Designing a minibinder against an Ig-like SoxY domain-containing protein

Target sequence: MTLDRRHFLRGAAVSVALVLVSPSALRAAQGTEWEDWRDGILDGREATEGGIDLDLPNIAENGAQVPLGVRIDNPMTEDDHVRAIHVIATRNPAPDIGSFHLTPHLARAEAFTRIRLAEEQEILVLAELSDGRVLAQAARITVSVGGCAT

Starting binder sequence: MFKKYKDYYAKIERDYDENGELVRFYVYLYSKKDPKKILSFSLSPEMSVKEVEEWLEEDYGIEFDD

This is the structural model for those sequences.
Amino acid sequence: MTLDRRHFLRGAAVSVALVLVSPSALRAAQGTEWEDWRDGILDGREATEGGIDLDLPNIAENGAQVPLGVRIDNPMTEDDHVRAIHVIATRNPAPDIGSFHLTPHLARAEAFTRIRLAEEQEILVLAELSDGRVLAQAARITVSVGGCAT
Amino acid sequence: MFKKYKDYYAKIERDYDENGELVRFYVYLYSKKDPKKILSFSLSPEMSVKEVEEWLEEDYGIEFDD
């Protein structure tokens, strides 16, 4: 008999509709946002340094239209190709500034883009190979005028 | 210096969040000769559509209808 009273009390509970998400907690999480993005791409794999040729200037006067070229020496066959190239900005508002997805029928493992950089930072490029390897290359670039708009 | 992909055409798709704000561009380059030859891009929304079109014209040789 007495045990049934606990179930009634739970059934009569009044819910408080209060939003619990704090803007400060979201901003604190942004301090590691590029690392979380990188780790999601790696998916427990270790990246190998090298094997990526980056064409990125050391200095950009204007961060709004920074040229970036990425090239990997790879045969681009069905059994051996680059599947994806990811460009990560370590000090932009959003770290995932570009990703390229390639098929093995392409003649070359290369991508060219323009990127916006908020400030001087490292750019991290990851290349996912068809065999599960990940290549990594970092480069630092100085930016005189930040390119990210609000 | 940039490679041109004259044998390709492009499709640009925009991805919006629940508030109607642009969160991503998706660009697909399709070979005119072989539909399995696909290069796709996932790009930050900090560029305008016009800037993305200009970049594709300059770097990939894509022509857009006006």

Every structure and outcome here is a computational prediction, and none comes from an experiment.

1. What does K37L/I38L/E46D/M47L do to the binder's third strand and the loops on either side? Result: the design ranks better than the start and becomes the reference. L37 leaves the lysine's contact with target H105 to lie against T103 and hydrogen-bond to it through the backbone, a bond binder K36 gives up. L38 keeps its backbone bonds to T103 and adds contact with H105 and L106, a nonpolar neighbour that suits leucine. D46 rests against target R116 instead of C148, while L47 only grazes A64 and R116. No single replacement can take the credit.

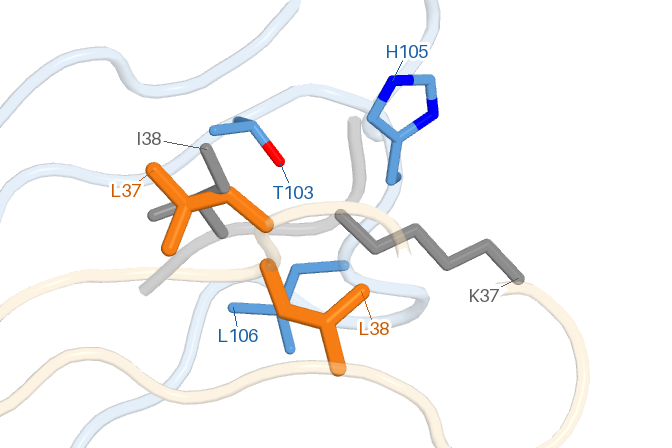
I38L and K37L beside target T103, H105 and L106, with old side chains gray, new ones orange and target residues blue. Only one of the repeated predictions is pictured each time, with dashes for its possible hydrogen bonds; the text goes by what most predictions agree on, which may be fewer bonds.

2. Does it matter if S40A removes a hydroxyl from the binder's third strand? Result: the replacement is predicted to be harmless but no help, so serine stays. Both residues pair with target H101 backbone to backbone, a bond that needs no hydroxyl.

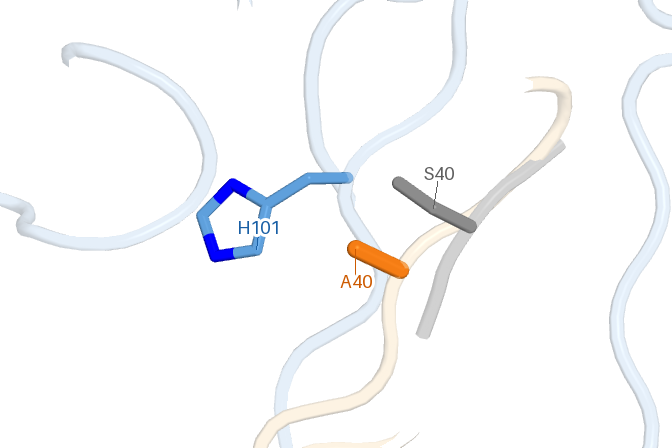
S40A next to target H101.

3. How does the binder respond to K36M/L38K/F41I/Y60R, spread over a loop, the third strand and the helix? Result: it ranks far worse, and the reference stands. The variant cannot be placed reliably on the target, so its contacts are unknown. Previously, K36 touched target H105, L38 lay against H105 and L106, F41 met F100, and Y60 met F112. Losing both aromatic rings and putting a charge beside L106 could each be costly.

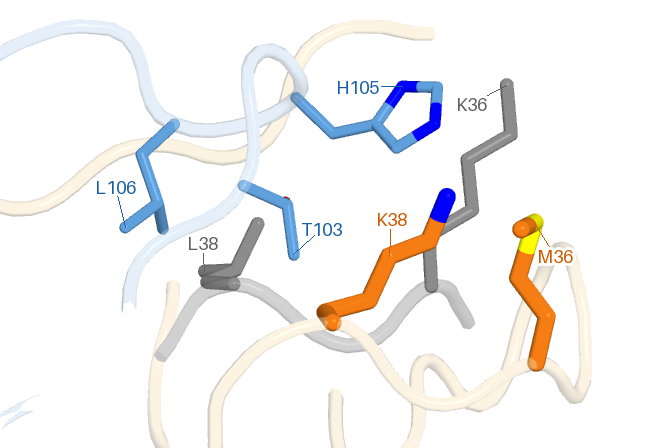
L38K and K36M with target T103, H105 and L106.

4. What if D46Y puts an aromatic ring in the loop after the binder's third strand? Result: the ranking is essentially unchanged, and D46 is retained. Tyrosine no longer rests against target R116 but keeps the backbone hydrogen bond to it. At this stage the side chain seems to matter little.

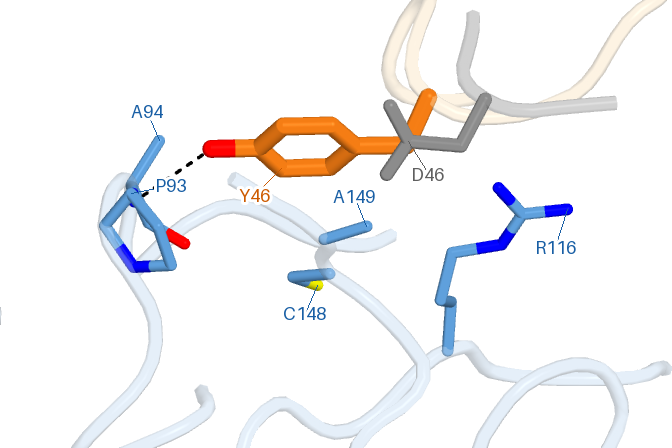
D46Y near target R116, C148 and A149.

5. What comes of S42T/W55F, in the binder's third strand and helix? Result: the modelled interface improves, and this design is the new reference. T42 preserves the backbone pairing with target S99. F55 lies against T113 and R114, as tryptophan did, and also meets F112. The binder settles differently: its D46 trades a backbone bond for a salt bridge with target R116, its L47 reaches Q65, and its R24 lets go of D96. Threonine favors strands and the smaller ring may fit more snugly, but their contributions cannot be separated.

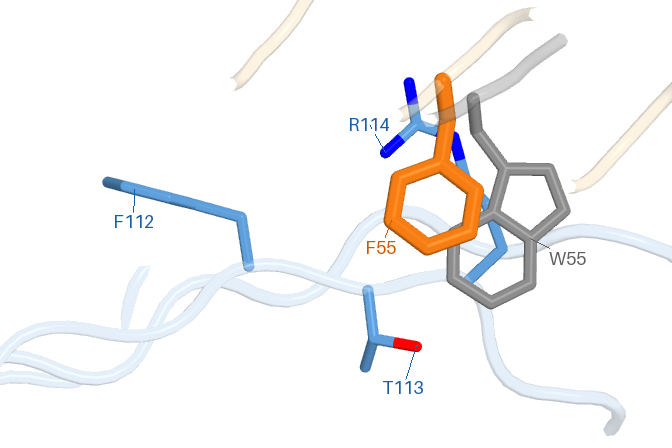
W55F with target F112, T113 and R114.

6. What happens when the binder's helix receives E51P/Y60R? Result: the variant comes out far behind in the prediction and is dropped. No dependable bound arrangement emerges. E51 had hydrogen-bonded to target Q65, while Y60 lay against F112 and bonded to its backbone. Proline can disrupt a helix, and arginine is an imperfect substitute for an aromatic ring. Y60R also appeared in step 3, which casts suspicion on it without isolating it.

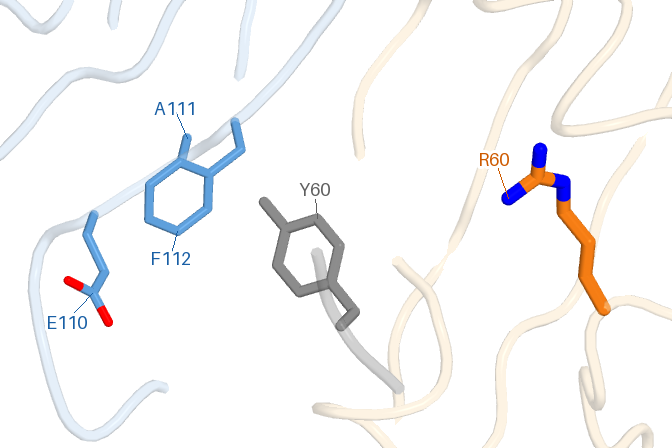
An overlay showing Y60R near target E110, A111 and F112.

7. Does reversing a charge with K36E, in the loop before the binder's third strand, make a difference? Result: the design ranks about level with the reference, which keeps K36. Glutamate maintains the contact with target H105 and adds a hydrogen bond, while binder L47 loses touch with Q65. This position apparently accepts either charge.

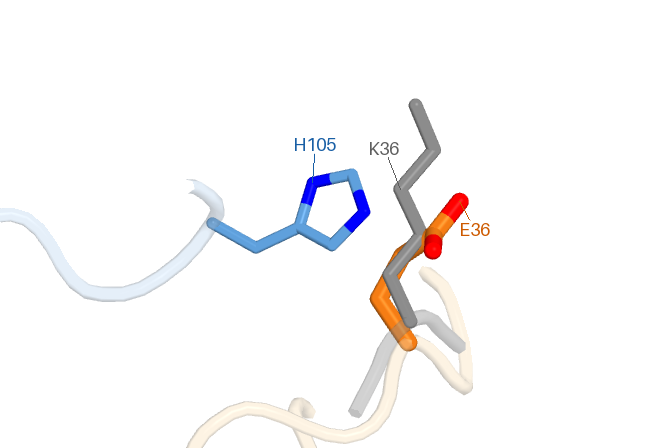
K36E beside target H105.

8. What about S31K, which lengthens a side chain on the binder's second strand? Result: predicted binding hardly changes, and the replacement is not kept. Serine had no lasting contact, and lysine merely brushes target H105. As the binder repositions, its E51 takes over the salt bridge to target R116 from D46, and contacts with L106 and Q65 slip away. Position 31 looks peripheral.

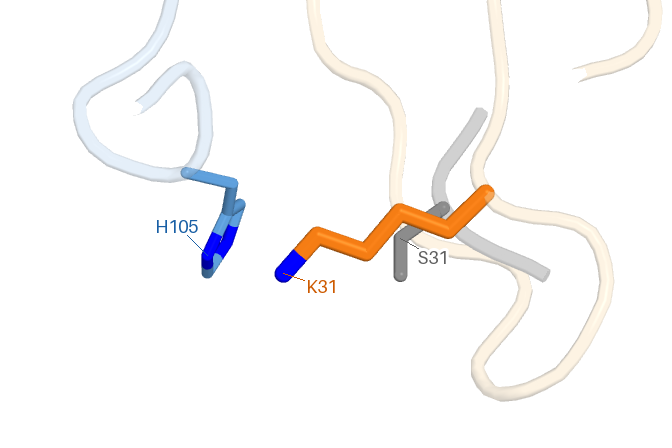
S31K near target H105.

9. How does L39F fare, exchanging one hydrophobic side chain for another on the binder's third strand? Result: it is predicted to be very harmful, so leucine remains. L39 nestles among target F100, L102, L106 and A111, whereas the phenylalanine variant yields no trustworthy complex. A broad, rigid ring probably cannot fit this patch, however well its nonpolar character matches.

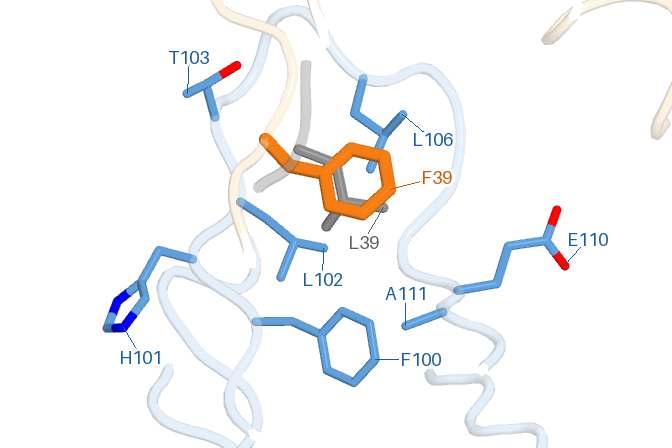
L39F with target F100, L102, L106 and A111.

10. Where does K36R/L38I/F41V/F55M, a set of replacements within the same broad chemical classes, leave the binder? Result: the modelled interface deteriorates sharply, and all are discarded. In the loop, R36 still touches target H105. On the strand, I38 keeps the leucine's partners and V41 still meets F100. In the helix, however, M55 retains T113 but loses F112 and R114. The binder also moves, and its L39 leaves target L106. Reduced aromatic packing is a plausible cause, though no replacement is tested alone.

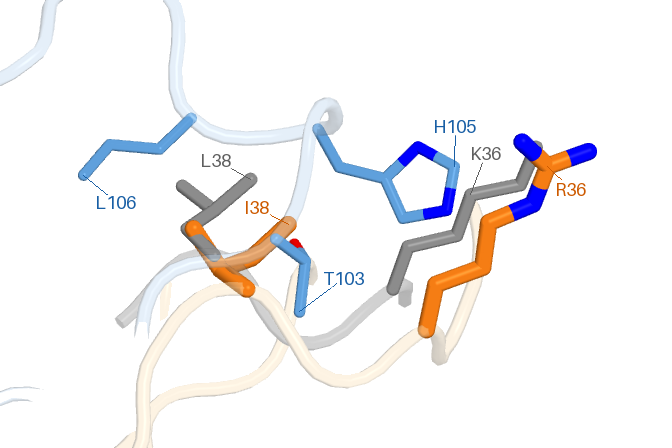
L38I and K36R beside target T103, H105 and L106.

11. What does L39R do by bringing a positive charge to the binder's third strand? Result: it comes out roughly even in the prediction, and the reference keeps L39. Arginine gives up target F100, L102 and A111, but stays against L106 and hydrogen-bonds to the backbone of E110. Binder R24 regains its salt bridge with target D96, while L37 loses T103. Unlike phenylalanine, the flexible arginine can presumably lay its carbon chain along the patch and direct its tip to a polar partner.

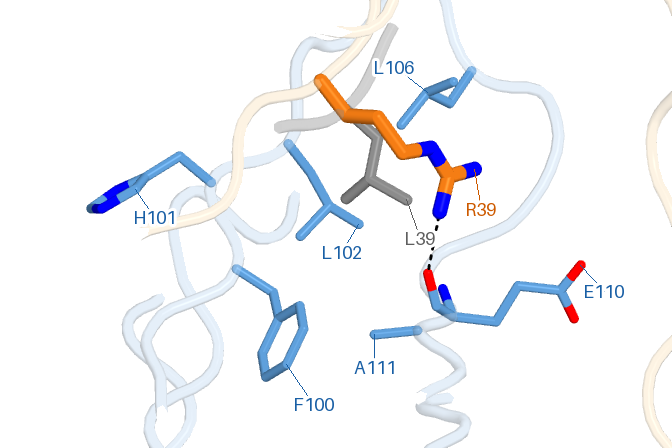
L39R with target F100, L102, L106, E110 and A111.

12. Does the extra methylene of D59E matter in the binder's helix? Result: the design is predicted to bind better and takes over as the reference. Glutamate stays against target F112 but lacks the aspartate's salt bridge with R114, and binder E58 loses its own bridge to that arginine. Instead, binder L43 lies against R114, and S44 hydrogen-bonds to the backbones of target R114 and A64. The benefit seems indirect, arising from a better fit at the end of the third strand.

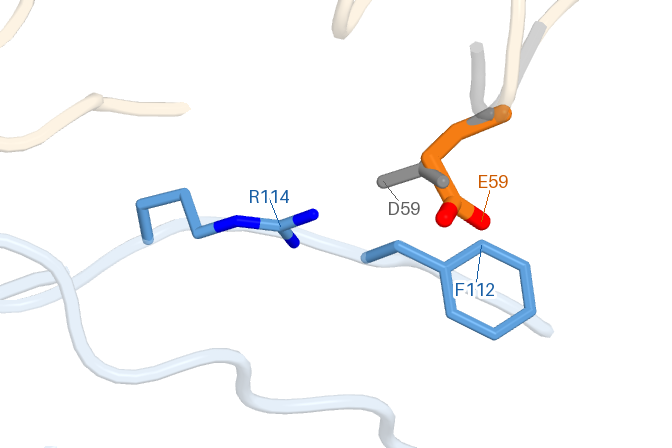
D59E with target F112 and R114.

13. What follows from L37F/L39I, in the binder's third strand and the loop before it? Result: the pair ranks worse and is set aside. F37 reproduces the leucine's contacts with target T103. I39 keeps F100, L102 and L106 but misses A111. Further along, binder T42 loses hydrogen bonds to target S99 and T113, and L43 leaves T113, although E51 and E58 gain salt bridges. Branching close to the backbone at position 39 may unsettle the strand, but F37 could also contribute.

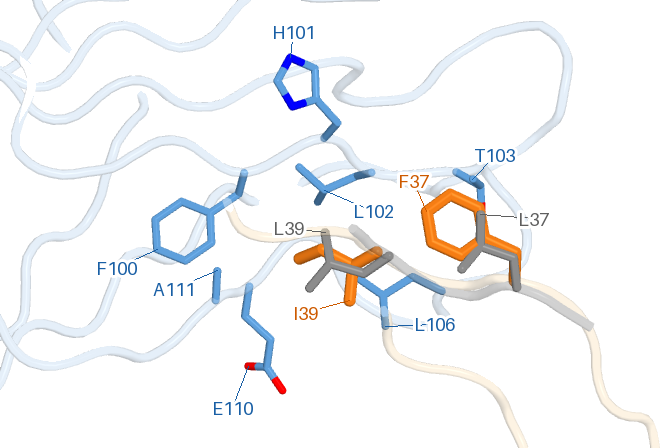
An overlay showing L39I and L37F near target F100, L102, T103, L106 and A111.

14. What does S40A do on the binder's third strand now that T42, F55 and E59 are present? Result: this time it is predicted to be helpful, and it joins the reference. The backbone pairing with target H101 is unchanged, while binder E59 gains a salt bridge to target R114. The local contacts do not explain the difference from step 2, but the comparison shows that a replacement's predicted value can depend on the rest of the sequence.

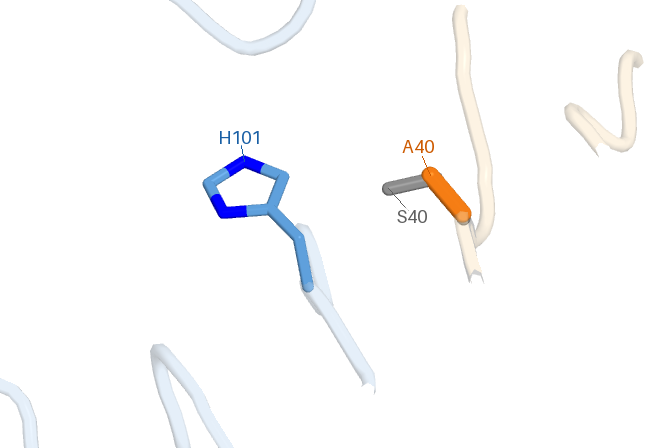
An overlay showing S40A at target H101.

15. How does E18N/L37F/T42I/D46E, affecting binder loops and the third strand, compare? Result: it ranks far worse, leaving the reference as it is. Position 18 stays out of steady contact, and F37 again meets target T103. I42 keeps the backbone pairing with S99 and touches H101, but lacks the threonine's further hydrogen bonds to S99 and T113. E46 only skims R116, whereas aspartate formed a salt bridge there and also engaged A64 and Q65. The binder moves, and its L43 leaves target T113 and R114. The losses around positions 42 and 46 are the likeliest causes.

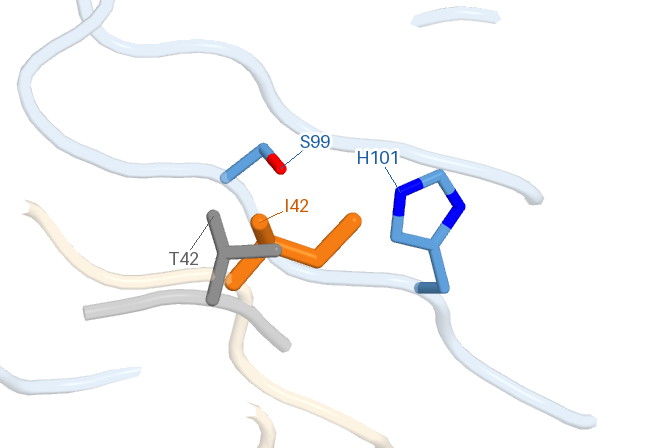
An overlay showing T42I near target S99 and H101.

16. What is the effect of L22Y/L39E, in a binder loop and the third strand? Result: the variant is predicted to bind far worse and is not adopted. Its position on the target is too uncertain to read contacts from. L22 had no steady target partner, so suspicion falls on E39. A carboxylate on a shorter chain than arginine's may be unable to escape the nonpolar patch of target F100, L102, L106 and A111. An effect of Y22 on the binder's fold remains possible.

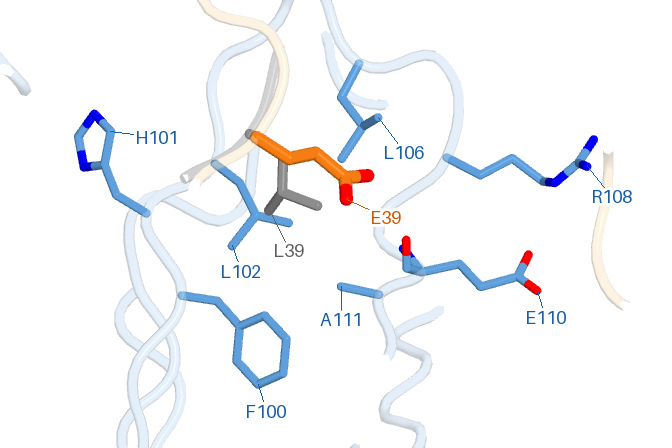
An overlay showing L39E near target F100, L102, L106, E110 and A111.

17. What happens with S44E/Y60I, just past the binder's third strand and in its helix? Result: the design falls far behind in the prediction, and neither replacement is carried forward. E44 rests against target R116 but forfeits the serine's hydrogen bonds to A64 and R114 and its contact with I115. I60 makes no lasting contact, leaving target F112 without the tyrosine's ring or hydrogen bond. The binder is displaced, and its L43 loses T113 and R114. Either replacement could account for the decline.

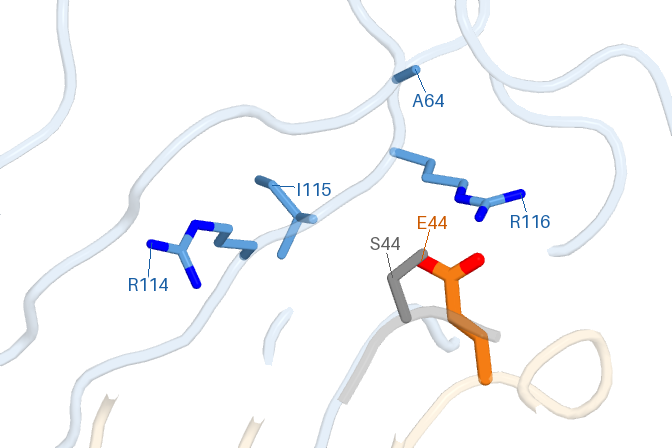
S44E with target A64, R114, I115 and R116.

18. Does shortening a binder loop side chain with L47V matter? Result: it is predicted to be harmful, so L47 stays. Valine still touches target Q65 but no longer reaches R114. The binder adjusts its position, with F41 gaining contact with target T113 and E51 losing its hydrogen bond to Q65. Leucine's length probably lets it span Q65 and the aliphatic stem of R114.

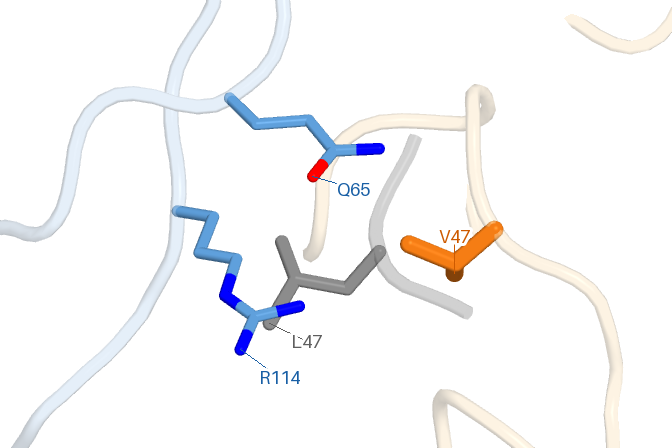
L47V with target Q65 and R114.

19. What does a larger side chain, A40Y, do on the binder's third strand? Result: the modelled interface deteriorates greatly, and alanine is kept. Tyrosine preserves the backbone pairing with target H101 and also lies against that residue. But the binder moves: its L39 loses target F100 and A111, and its T42 loses a hydrogen bond to T113, despite new contacts from L38 and E58. Since serine and alanine both fit here, bulk probably pushes the strand out of place.

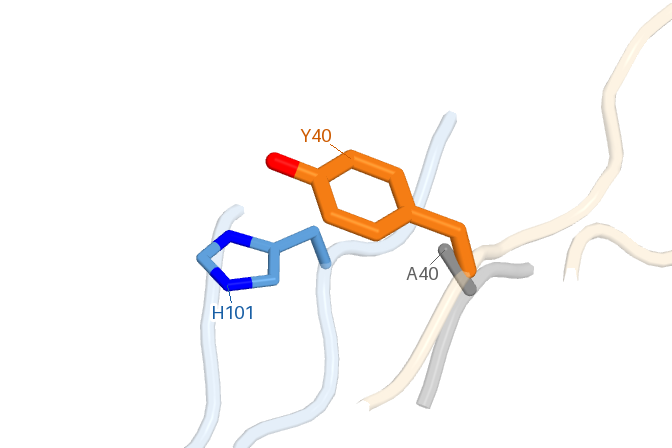
A40Y beside target H101.

The best design overall is the reference from step 14, carrying K37L/I38L/S40A/S42T/E46D/M47L/W55F/D59E. It ranks far better than the start, and its interface is predicted with confidence.

Final binder sequence: MFKKYKDYYAKIERDYDENGELVRFYVYLYSKKDPKLLLAFTLSPDLSVKEVEEFLEEEYGIEFDD

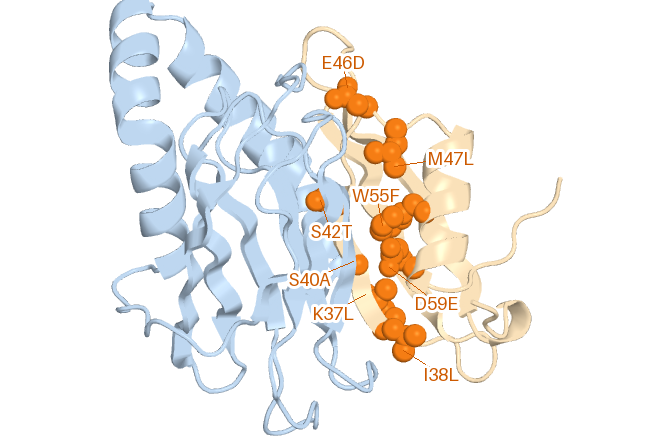
The final complex, with the target pale blue, the binder pale orange and side chains that differ from the start as orange spheres.

What does this target want from a binder? The predictions favor a strand that pairs backbone to backbone with target S99, H101 and T103, through binder positions 42, 40 and 38. Position 40 does best small, and leucine suits position 39, against target F100, L102, L106 and A111. Arginine is tolerated there, but phenylalanine is not. The favored design also has leucines at 37 and 38, and hydrogen-bonding T42 and S44, although these were never tested singly.

Beyond the strand, the predictions favor leucine's reach at binder position 47, toward target Q65 and R114, and glutamate at 59, near F112 and R114. Binder D46 pairs with target R116, though tyrosine was tolerated there in an earlier design. Aromatic residues appear valuable at binder position 41, against target F100, and at 55 and 60, against F112: every variant that removed one ranked far worse, always alongside other replacements.

The predictions argue against bulk at position 40, a rigid ring or probably an acid at 39, shortening 47 to valine, and possibly proline in the helix. Extra contacts at the periphery, as at positions 31 and 36, bring no predicted gain.